Designing a small binder for a bacterial Tat signal domain protein

The binder covers a sheet of strands whose surface mixes charged side chains with hydrophobic ones. This surface belongs to the Tat pathway signal sequence domain protein of Caenispirillum salinarum, and the binder is a 72-residue miniprotein.

Target sequence: MRCKHLLAPVALCGALGVCLPAQAEEPARPVTVELNKLETAGGDCRVTWVLNNASSHDYDRLKLDIVAFDANGVVAKRLGAEMGPLPAEATRVKLFDLAGLTCQGISRLLLNGVLTCETGADAGADACATVPGTASRAAVPFIQ

Starting binder: GDYYSKGNLRVISEFDDDDKEVAYVRDEDGNLVFRYADGKVYYDPDYTEEEREENEEEIEEAIDYIEKYALR

Here is the predicted structure of the unmutated complex.
């Protein structure tokens, strides 16, 4: 669609009109996963994740391979974490308890990869072509 | 799998030493209800028959979720 008509010798070249929509710069990683908070929950560590989908695509499934490292930097636990559904332009909060790990016993969390990514019919392969971005507001890093 | 909360049960999958994915179902307090592996349910010994009966629908929904989503 063109909001403007190009300048032709015609008087109402139409187009002038330059209501071009501002081109939003598309983020390099339209889905982000933020490690938001760690809370002690008995003998476990409760992890709050904040998911933001800046794209126009619905994710029906977004299952992440997440690894927790213990205080000595050794792999302590590996999870298959389903973060979906995650609708277009939505933010969602997910809570997972890491059984048998204290929050003080975790040195970092790793996004090791994506196990399952499923989108709506019109999203195509591009919506699943990139791994989500990671960030942390907690004292523990969330790396890739 | 991921955290699934219907009623009071929560589902998380973990990978064992052989990279096999096993689903764990816990109550709101973090107590193990059962694990699901190789198409079979393995109830925790401390989870009573009375509790199984009280939570029958939630258990069946958790198993359905595991079979359709959490281990796929």
């Amino acid at each position: 669609m063109r909001c403007k008509h190009l300048l032709a010798p015609v008087a109402l070249c139409g187009a002038l009109g330059v209501c071009l929509p501002a081109q939003a710069e598309e983020p390099a990683r339209p889905v982000t996963v933020e490690l938001n908070k760690l809370e002690t929950a008995g003998g476990d560590c409760r992890v709050t994740w904040v998911l933001n989908n800046a794209s126009s695509h619905d994710y029906d499934r977004l299952k992440l391979d997440i690894v927790a490292f213990d205080a000595n930097g050794v792999v302590a636990k590996r999870l298959g974490a389903e973060m979906g559904p995650l609708p277009a332009e939505a933010t969602r909060v997910k809570l997972f308890d890491l059984a048998g790990l204290t929050c003080q016993g975790i040195s970092r969390l790793l996004l090791n990869g994506v196990l399952t990514c499923e989108t709506g019919a019109d999203a195509g392969a591009d919506a699943c072509a990139t791994v989500p971005g990671t960030a942390s507001r907690a004292a523990v890093p969330f790396i890739q | 799998g991921d955290y699934y909360s219907k009623g009071n049960l929560r589902v998380i999958s973990e990978f064992d030493d052989d990279d096999k994915e096993v689903a764990y179902v816990r109550d709101e307090d973090g107590n193990l209800v059962f694990r699901y592996a190789d198409g079979k349910v393995y109830y925790d010994p401390d989870y009573t028959e009375e509790e199984r009966e009280e939570n029958e629908e939630e258990i069946e929904e958790a198993i359905d979720y595991i079979e359709k989503y959490a281990l796929r």

All structures and binding changes here are computed, and none has been checked by experiment. Each round makes substitutions in the running best binder and is judged against it.

Problem: What do Y3→I and R10→I do to the starting design?

Solution: The predicted effect is strongly negative. Binder Y3, in a loop, rests against target L95 and F96, while R10, in the first strand, forms a salt bridge with target D97. Isoleucine supplies neither ring nor charge, and the variant cannot be placed reliably. Either loss could be responsible.

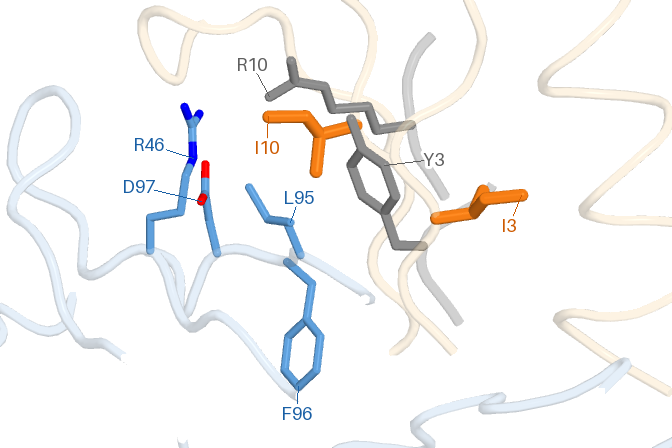
Y3→I and R10→I near target R46, L95, F96 and D97, with old side chains gray, new ones orange and target residues blue. Each close-up shows one of several predicted models, with close polar atoms joined by dashes; the text counts only contacts that most of the models share.

Problem: How does the design respond to D2→S with D19→Y?

Solution: The predicted effect is negative. The binder's loop residue D2 touches target E82, and D19 in its second strand pairs with target R78. Tyrosine cannot keep that salt bridge, which may help explain why the binding position becomes uncertain.

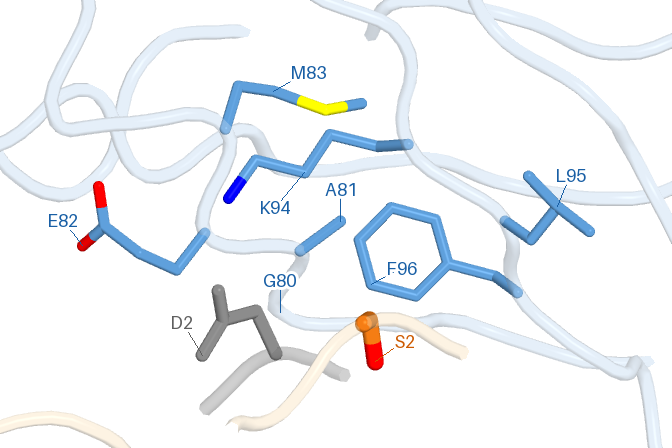
D2→S, overlaid on the earlier pose, near target E82, K94 and L95.

Problem: What follows from Y4→N and S13→P?

Solution: A large positive effect is predicted, and this becomes the running best. Binder loop position 4, previously without a lasting contact, now meets target F96. So does P13 in the first strand, although proline lacks an amide hydrogen and serine's hydrogen bonds to target G80 disappear. The binder shifts: I12 leaves target F96, while D2 and R10 gain salt bridges to target K94 and D44, respectively. Neither substitution can be credited alone.

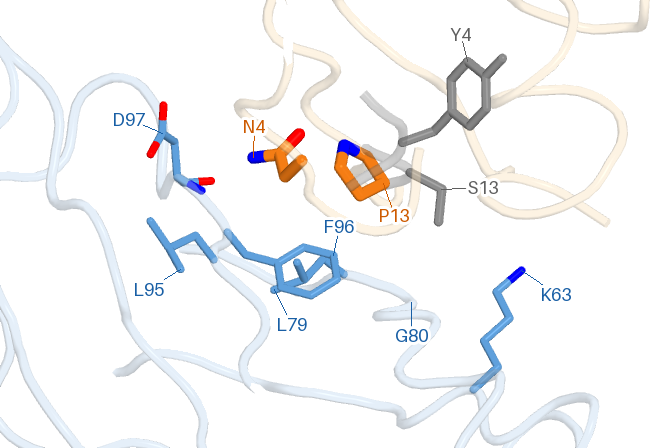
Y4→N and S13→P near target G80, L95 and F96.

Problem: How do D2→T and E14→R fare?

Solution: Their predicted effect is large and negative. Binder T2 keeps only a hydrogen bond to target K94. Reversing the charge at strand position 14 ends its salt bridge with target K77, and the arginine reaches target D44 instead. The binder moves and its R10 loses target D44 and D97, so the new contacts apparently do not repay the old.

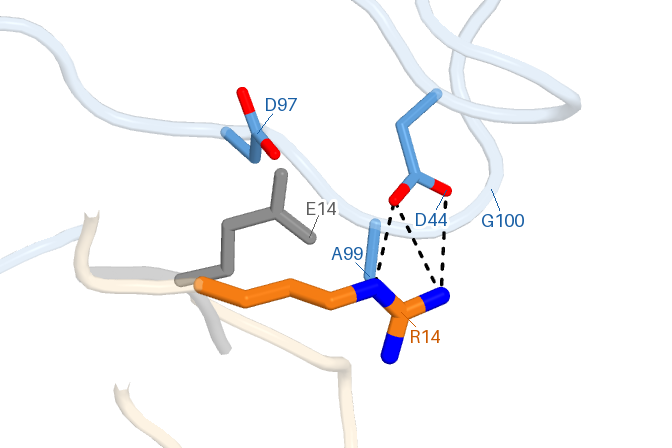
E14→R near target D44, D97 and A99, with the old binder overlaid on the new pose.

Problem: What happens with R10→K and R72→I?

Solution: The predicted effect is strongly negative. Binder R10 bridges target D44 and D97, and lysine keeps the charge but offers fewer hydrogen-bonding arrangements. The binder's terminal R72 lies against target R61 and makes backbone hydrogen bonds with it and target K63. No dependable pose remains to show which change matters.

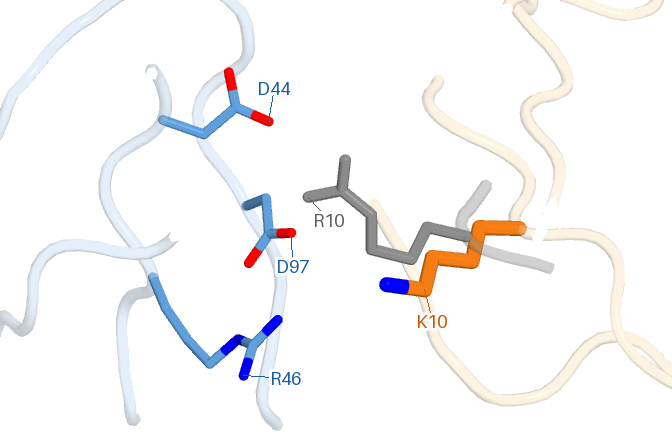
R10→K near target D44, R46 and D97.

Problem: And N4→V together with R26→I?

Solution: Here the predicted effect is sharply negative. Binder N4 touches target F96, and R26 in the second strand pairs with target D44. Valine might seem suited to an aromatic neighbor, but the pair removes both a polar amide and a salt bridge, and the modelled complex is unreliable.

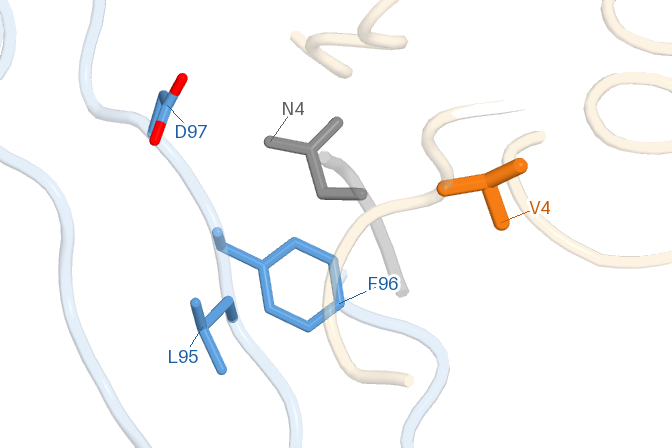
N4→V, overlaid on the earlier pose, near target L95, F96 and D97.

Problem: What comes of P13→E and R72→Q?

Solution: A large negative effect is predicted. Binder E13 trades proline's contact with target F96 for a backbone bond to target G80 and a salt bridge to target K63. Q72 bonds to target T116 but gives up target R61 and K63. Elsewhere, binder R10 loses target D44 and I12 loses target A99. These losses may outweigh the attractive new pairings.

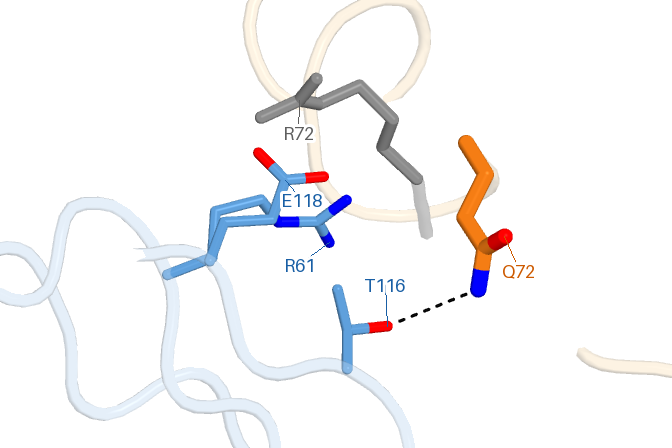
R72→Q near target R61, T116 and E118.

Problem: What is the effect of I12→V with R26→E?

Solution: The predicted effect is strongly negative, leaving no trustworthy pose. Valine shortens a binder strand residue that lies against target D97 and A99. Glutamate puts a negative charge where binder R26 pairs with acidic target D44, so repulsion plausibly contributes.

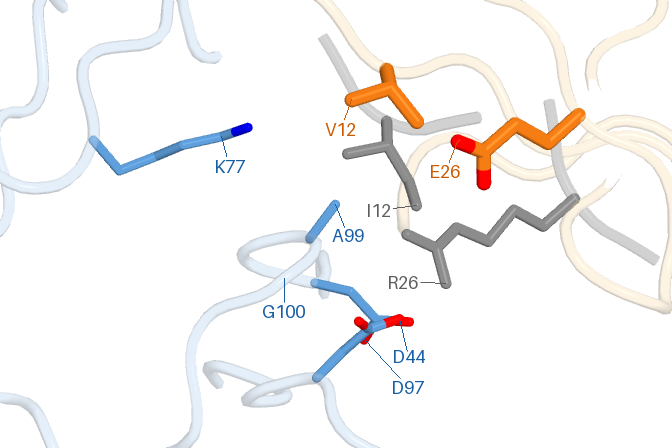
I12→V and R26→E near target D44, D97 and A99.

Problem: How about Y3→F and F15→Q?

Solution: The predicted effect is negative by a wide margin, and placement is uncertain. Binder Y3, against target L95, loses only its hydroxyl. F15, in the first strand, shares a backbone hydrogen bond with target R78 and nestles against target R78, L79 and L115. Replacing that ring with a polar amide seems the greater disturbance, though it is not tested alone.

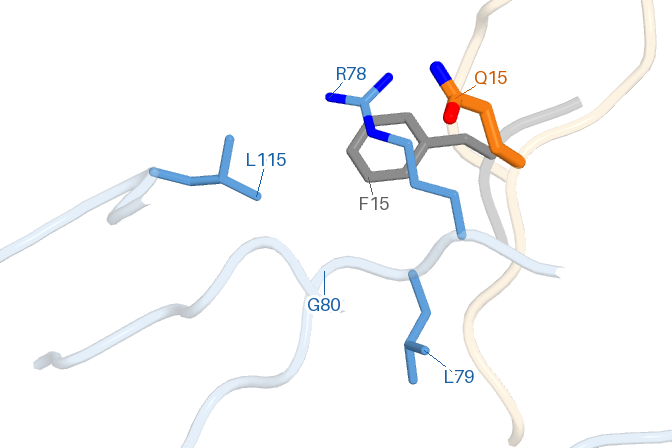
F15→Q, overlaid on the earlier pose, near target R78, L79 and L115.

Problem: What do Y69→H and R72→H bring?

Solution: They bring a large negative predicted effect. Binder Y69, in the helix, and R72 both make backbone hydrogen bonds with target R61. Histidine could in principle preserve these, so the old contacts do not readily explain why the pose becomes doubtful.

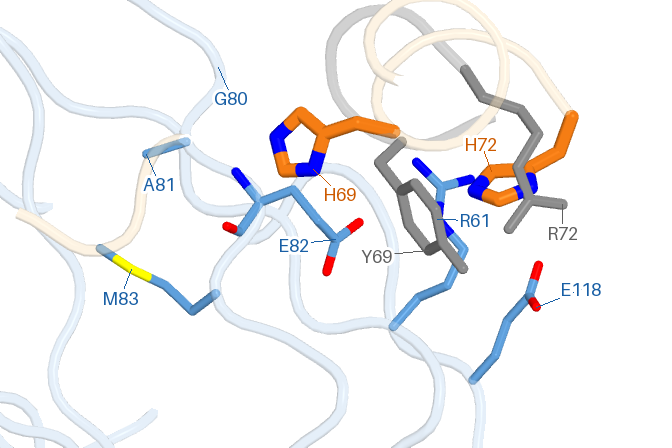
Y69→H and R72→H, overlaid on the earlier pose, near target R61, E82 and E118.

Problem: Where do F15→E and R72→D lead?

Solution: The predicted effect is strongly negative, with no convincing complex. Acids might appear to suit target R78 near binder position 15, and target R61 and K63 near position 72. However, glutamate also replaces a ring beside target L79 and L115, where a charge is probably costly.

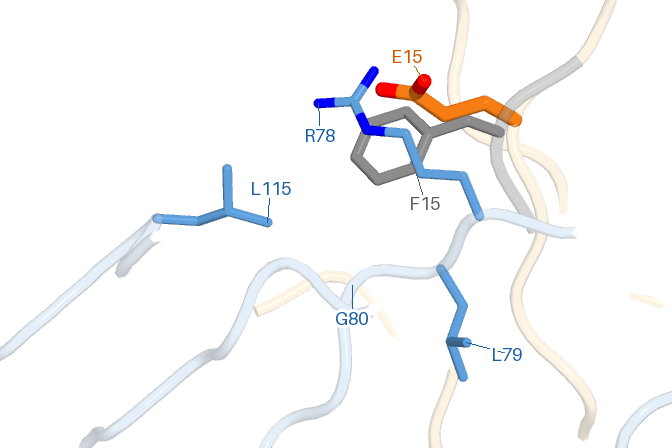
F15→E, overlaid on the earlier pose, near target R78, L79 and L115.

Problem: What changes with N8→K and L9→F?

Solution: The predicted effect is positive, and both are carried forward. Neither binder loop position holds a steady contact with the target, before or after. Neighboring R10 gains packing against target D97, suggesting an indirect effect on the loop's shape, but the contacts explain little more.

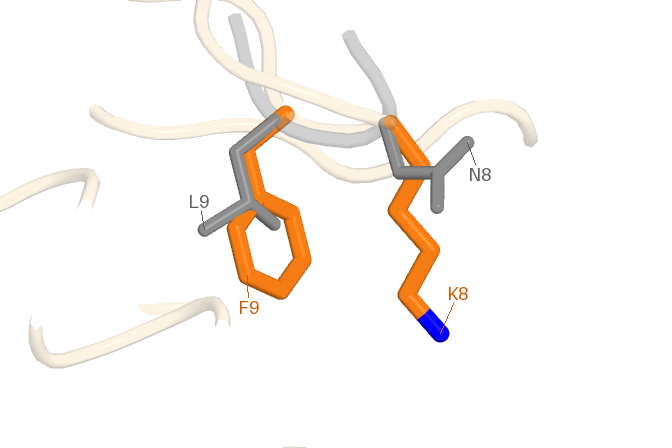
N8→K and L9→F, with no target residue near enough to draw.

Problem: What results from S5→G and P13→S?

Solution: A positive effect is predicted, making this the running best. Binder loop position 5 still has no regular partner. Restored S13 leaves target F96 and regains its backbone bond with target G80, while binder Y3 gains hydrogen bonds to target R46 and D97. Binder N4 loses target F96, R10 its packing on target D97, and R26 its bridge to target D44. Glycine's flexibility or renewed strand pairing could be helping. Evidently proline is not essential in this setting.

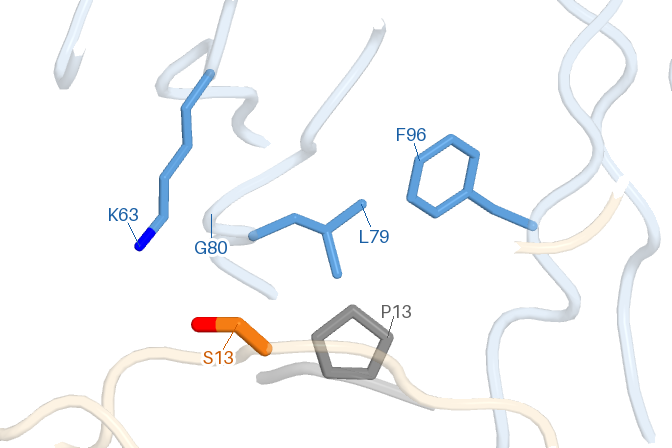
P13→S near target L79, G80 and F96.

Problem: How do I12→N and S13→P turn out?

Solution: The predicted effect is heavily negative. Binder N12 still touches target D97 but loses isoleucine's hydrophobic contact with target F96. P13 only grazes target L79 and G80, without the backbone bond. Binder N4 regains target F96 but drops its hydrogen bonds to target E82 and K94. Since S13→P also belongs to an earlier gain, its effect may depend on its neighbors, or asparagine may be the main cost.

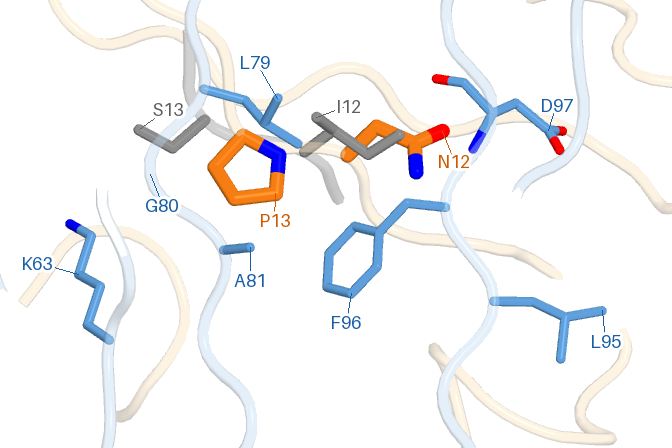
I12→N and S13→P near target L79, G80, F96 and D97.

Problem: What about S13→H with F15→P?

Solution: A strongly negative effect is predicted, and the binder finds no clear placement. Its S13 and F15 pair through the backbone with target G80 and R78. Proline at 15 removes both the ring and the amide hydrogen, probably disrupting that pairing, while histidine adds bulk at 13.

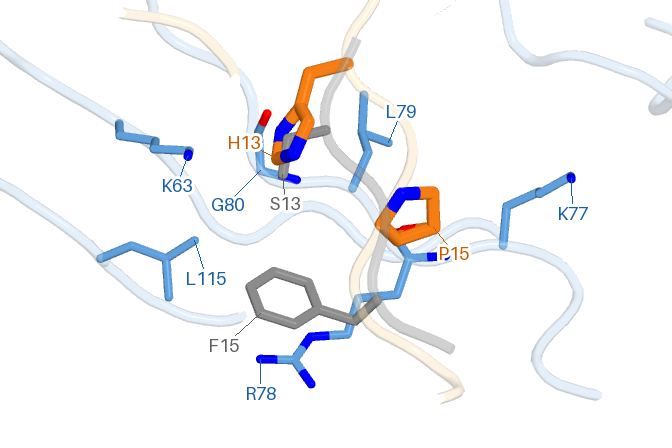
S13→H and F15→P near target R78, L79, G80 and L115.

Problem: What do D2→R and Y3→I do?

Solution: Their predicted effect is large and negative. Binder D2 shares a backbone bond with target L95, while Y3 bonds to target R46 and D97 and leans on target L95 and D97. Neither replacement keeps a steady contact. Binder N4 also loses its hydrogen bonds and R10 its salt bridge, suggesting that the loop lets go despite gains elsewhere, such as I12 meeting target L79.

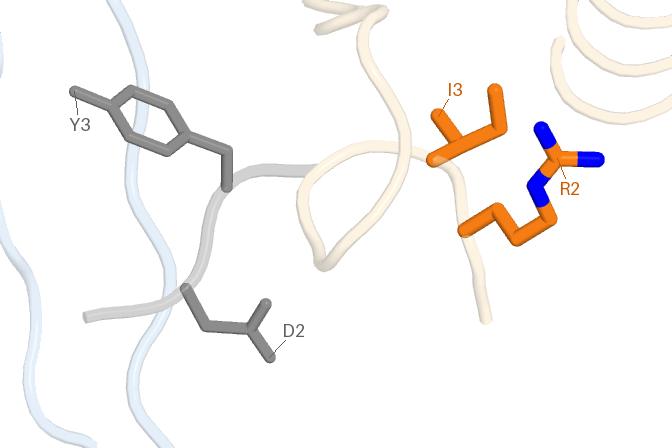
D2→R and Y3→I, with the old binder overlaid on the new pose and no target residue near enough to draw.

The best design overall comes from round 13 and carries Y4→N, S5→G, N8→K and L9→F, with position 13 back to serine. Its predicted binding is far better than the starting design's, and its interface is modelled with confidence.

Final binder: GDYNGKGKFRVISEFDDDDKEVAYVRDEDGNLVFRYADGKVYYDPDYTEEEREENEEEIEEAIDYIEKYALR

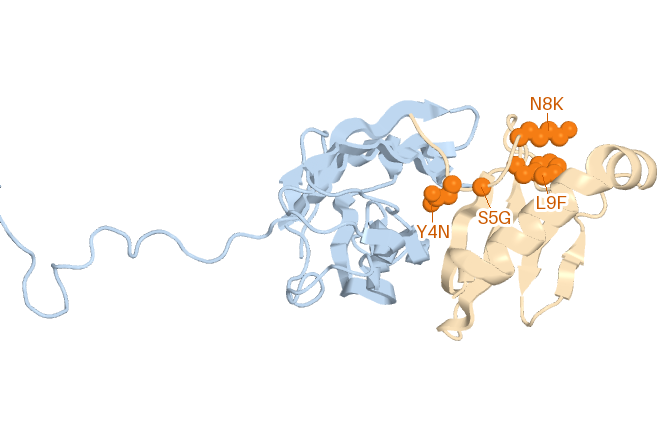
The final complex, with the target pale blue, the binder pale orange and side chains that differ from the start as orange spheres.

The predictions favor a binder strand that pairs with target R78 and G80, with a small residue such as serine at 13, hydrophobic isoleucine at 12 against target F96, and an aromatic ring at 15 against target L79 and L115. They favor complementary charges around it: binder R10 for target D97, E14 for target K77, D19 for target R78 and E21 for target K63. In the binder's opening loop, D2 pairs with the backbone of target L95, Y3 offers a ring and hydrogen bonds to target R46 and D97, and polar N4 reaches target E82 and K94. At the far end, binder Y69, A70 and R72 hold target R61, K63 and T116, largely through backbone bonds.

Because substitutions come in pairs, individual preferences remain inferences. Still, the predictions argue against polar residues or proline at 15, reversing the charge at 14, shrinking 12 or making it polar, and replacing Y3, R10 or R72.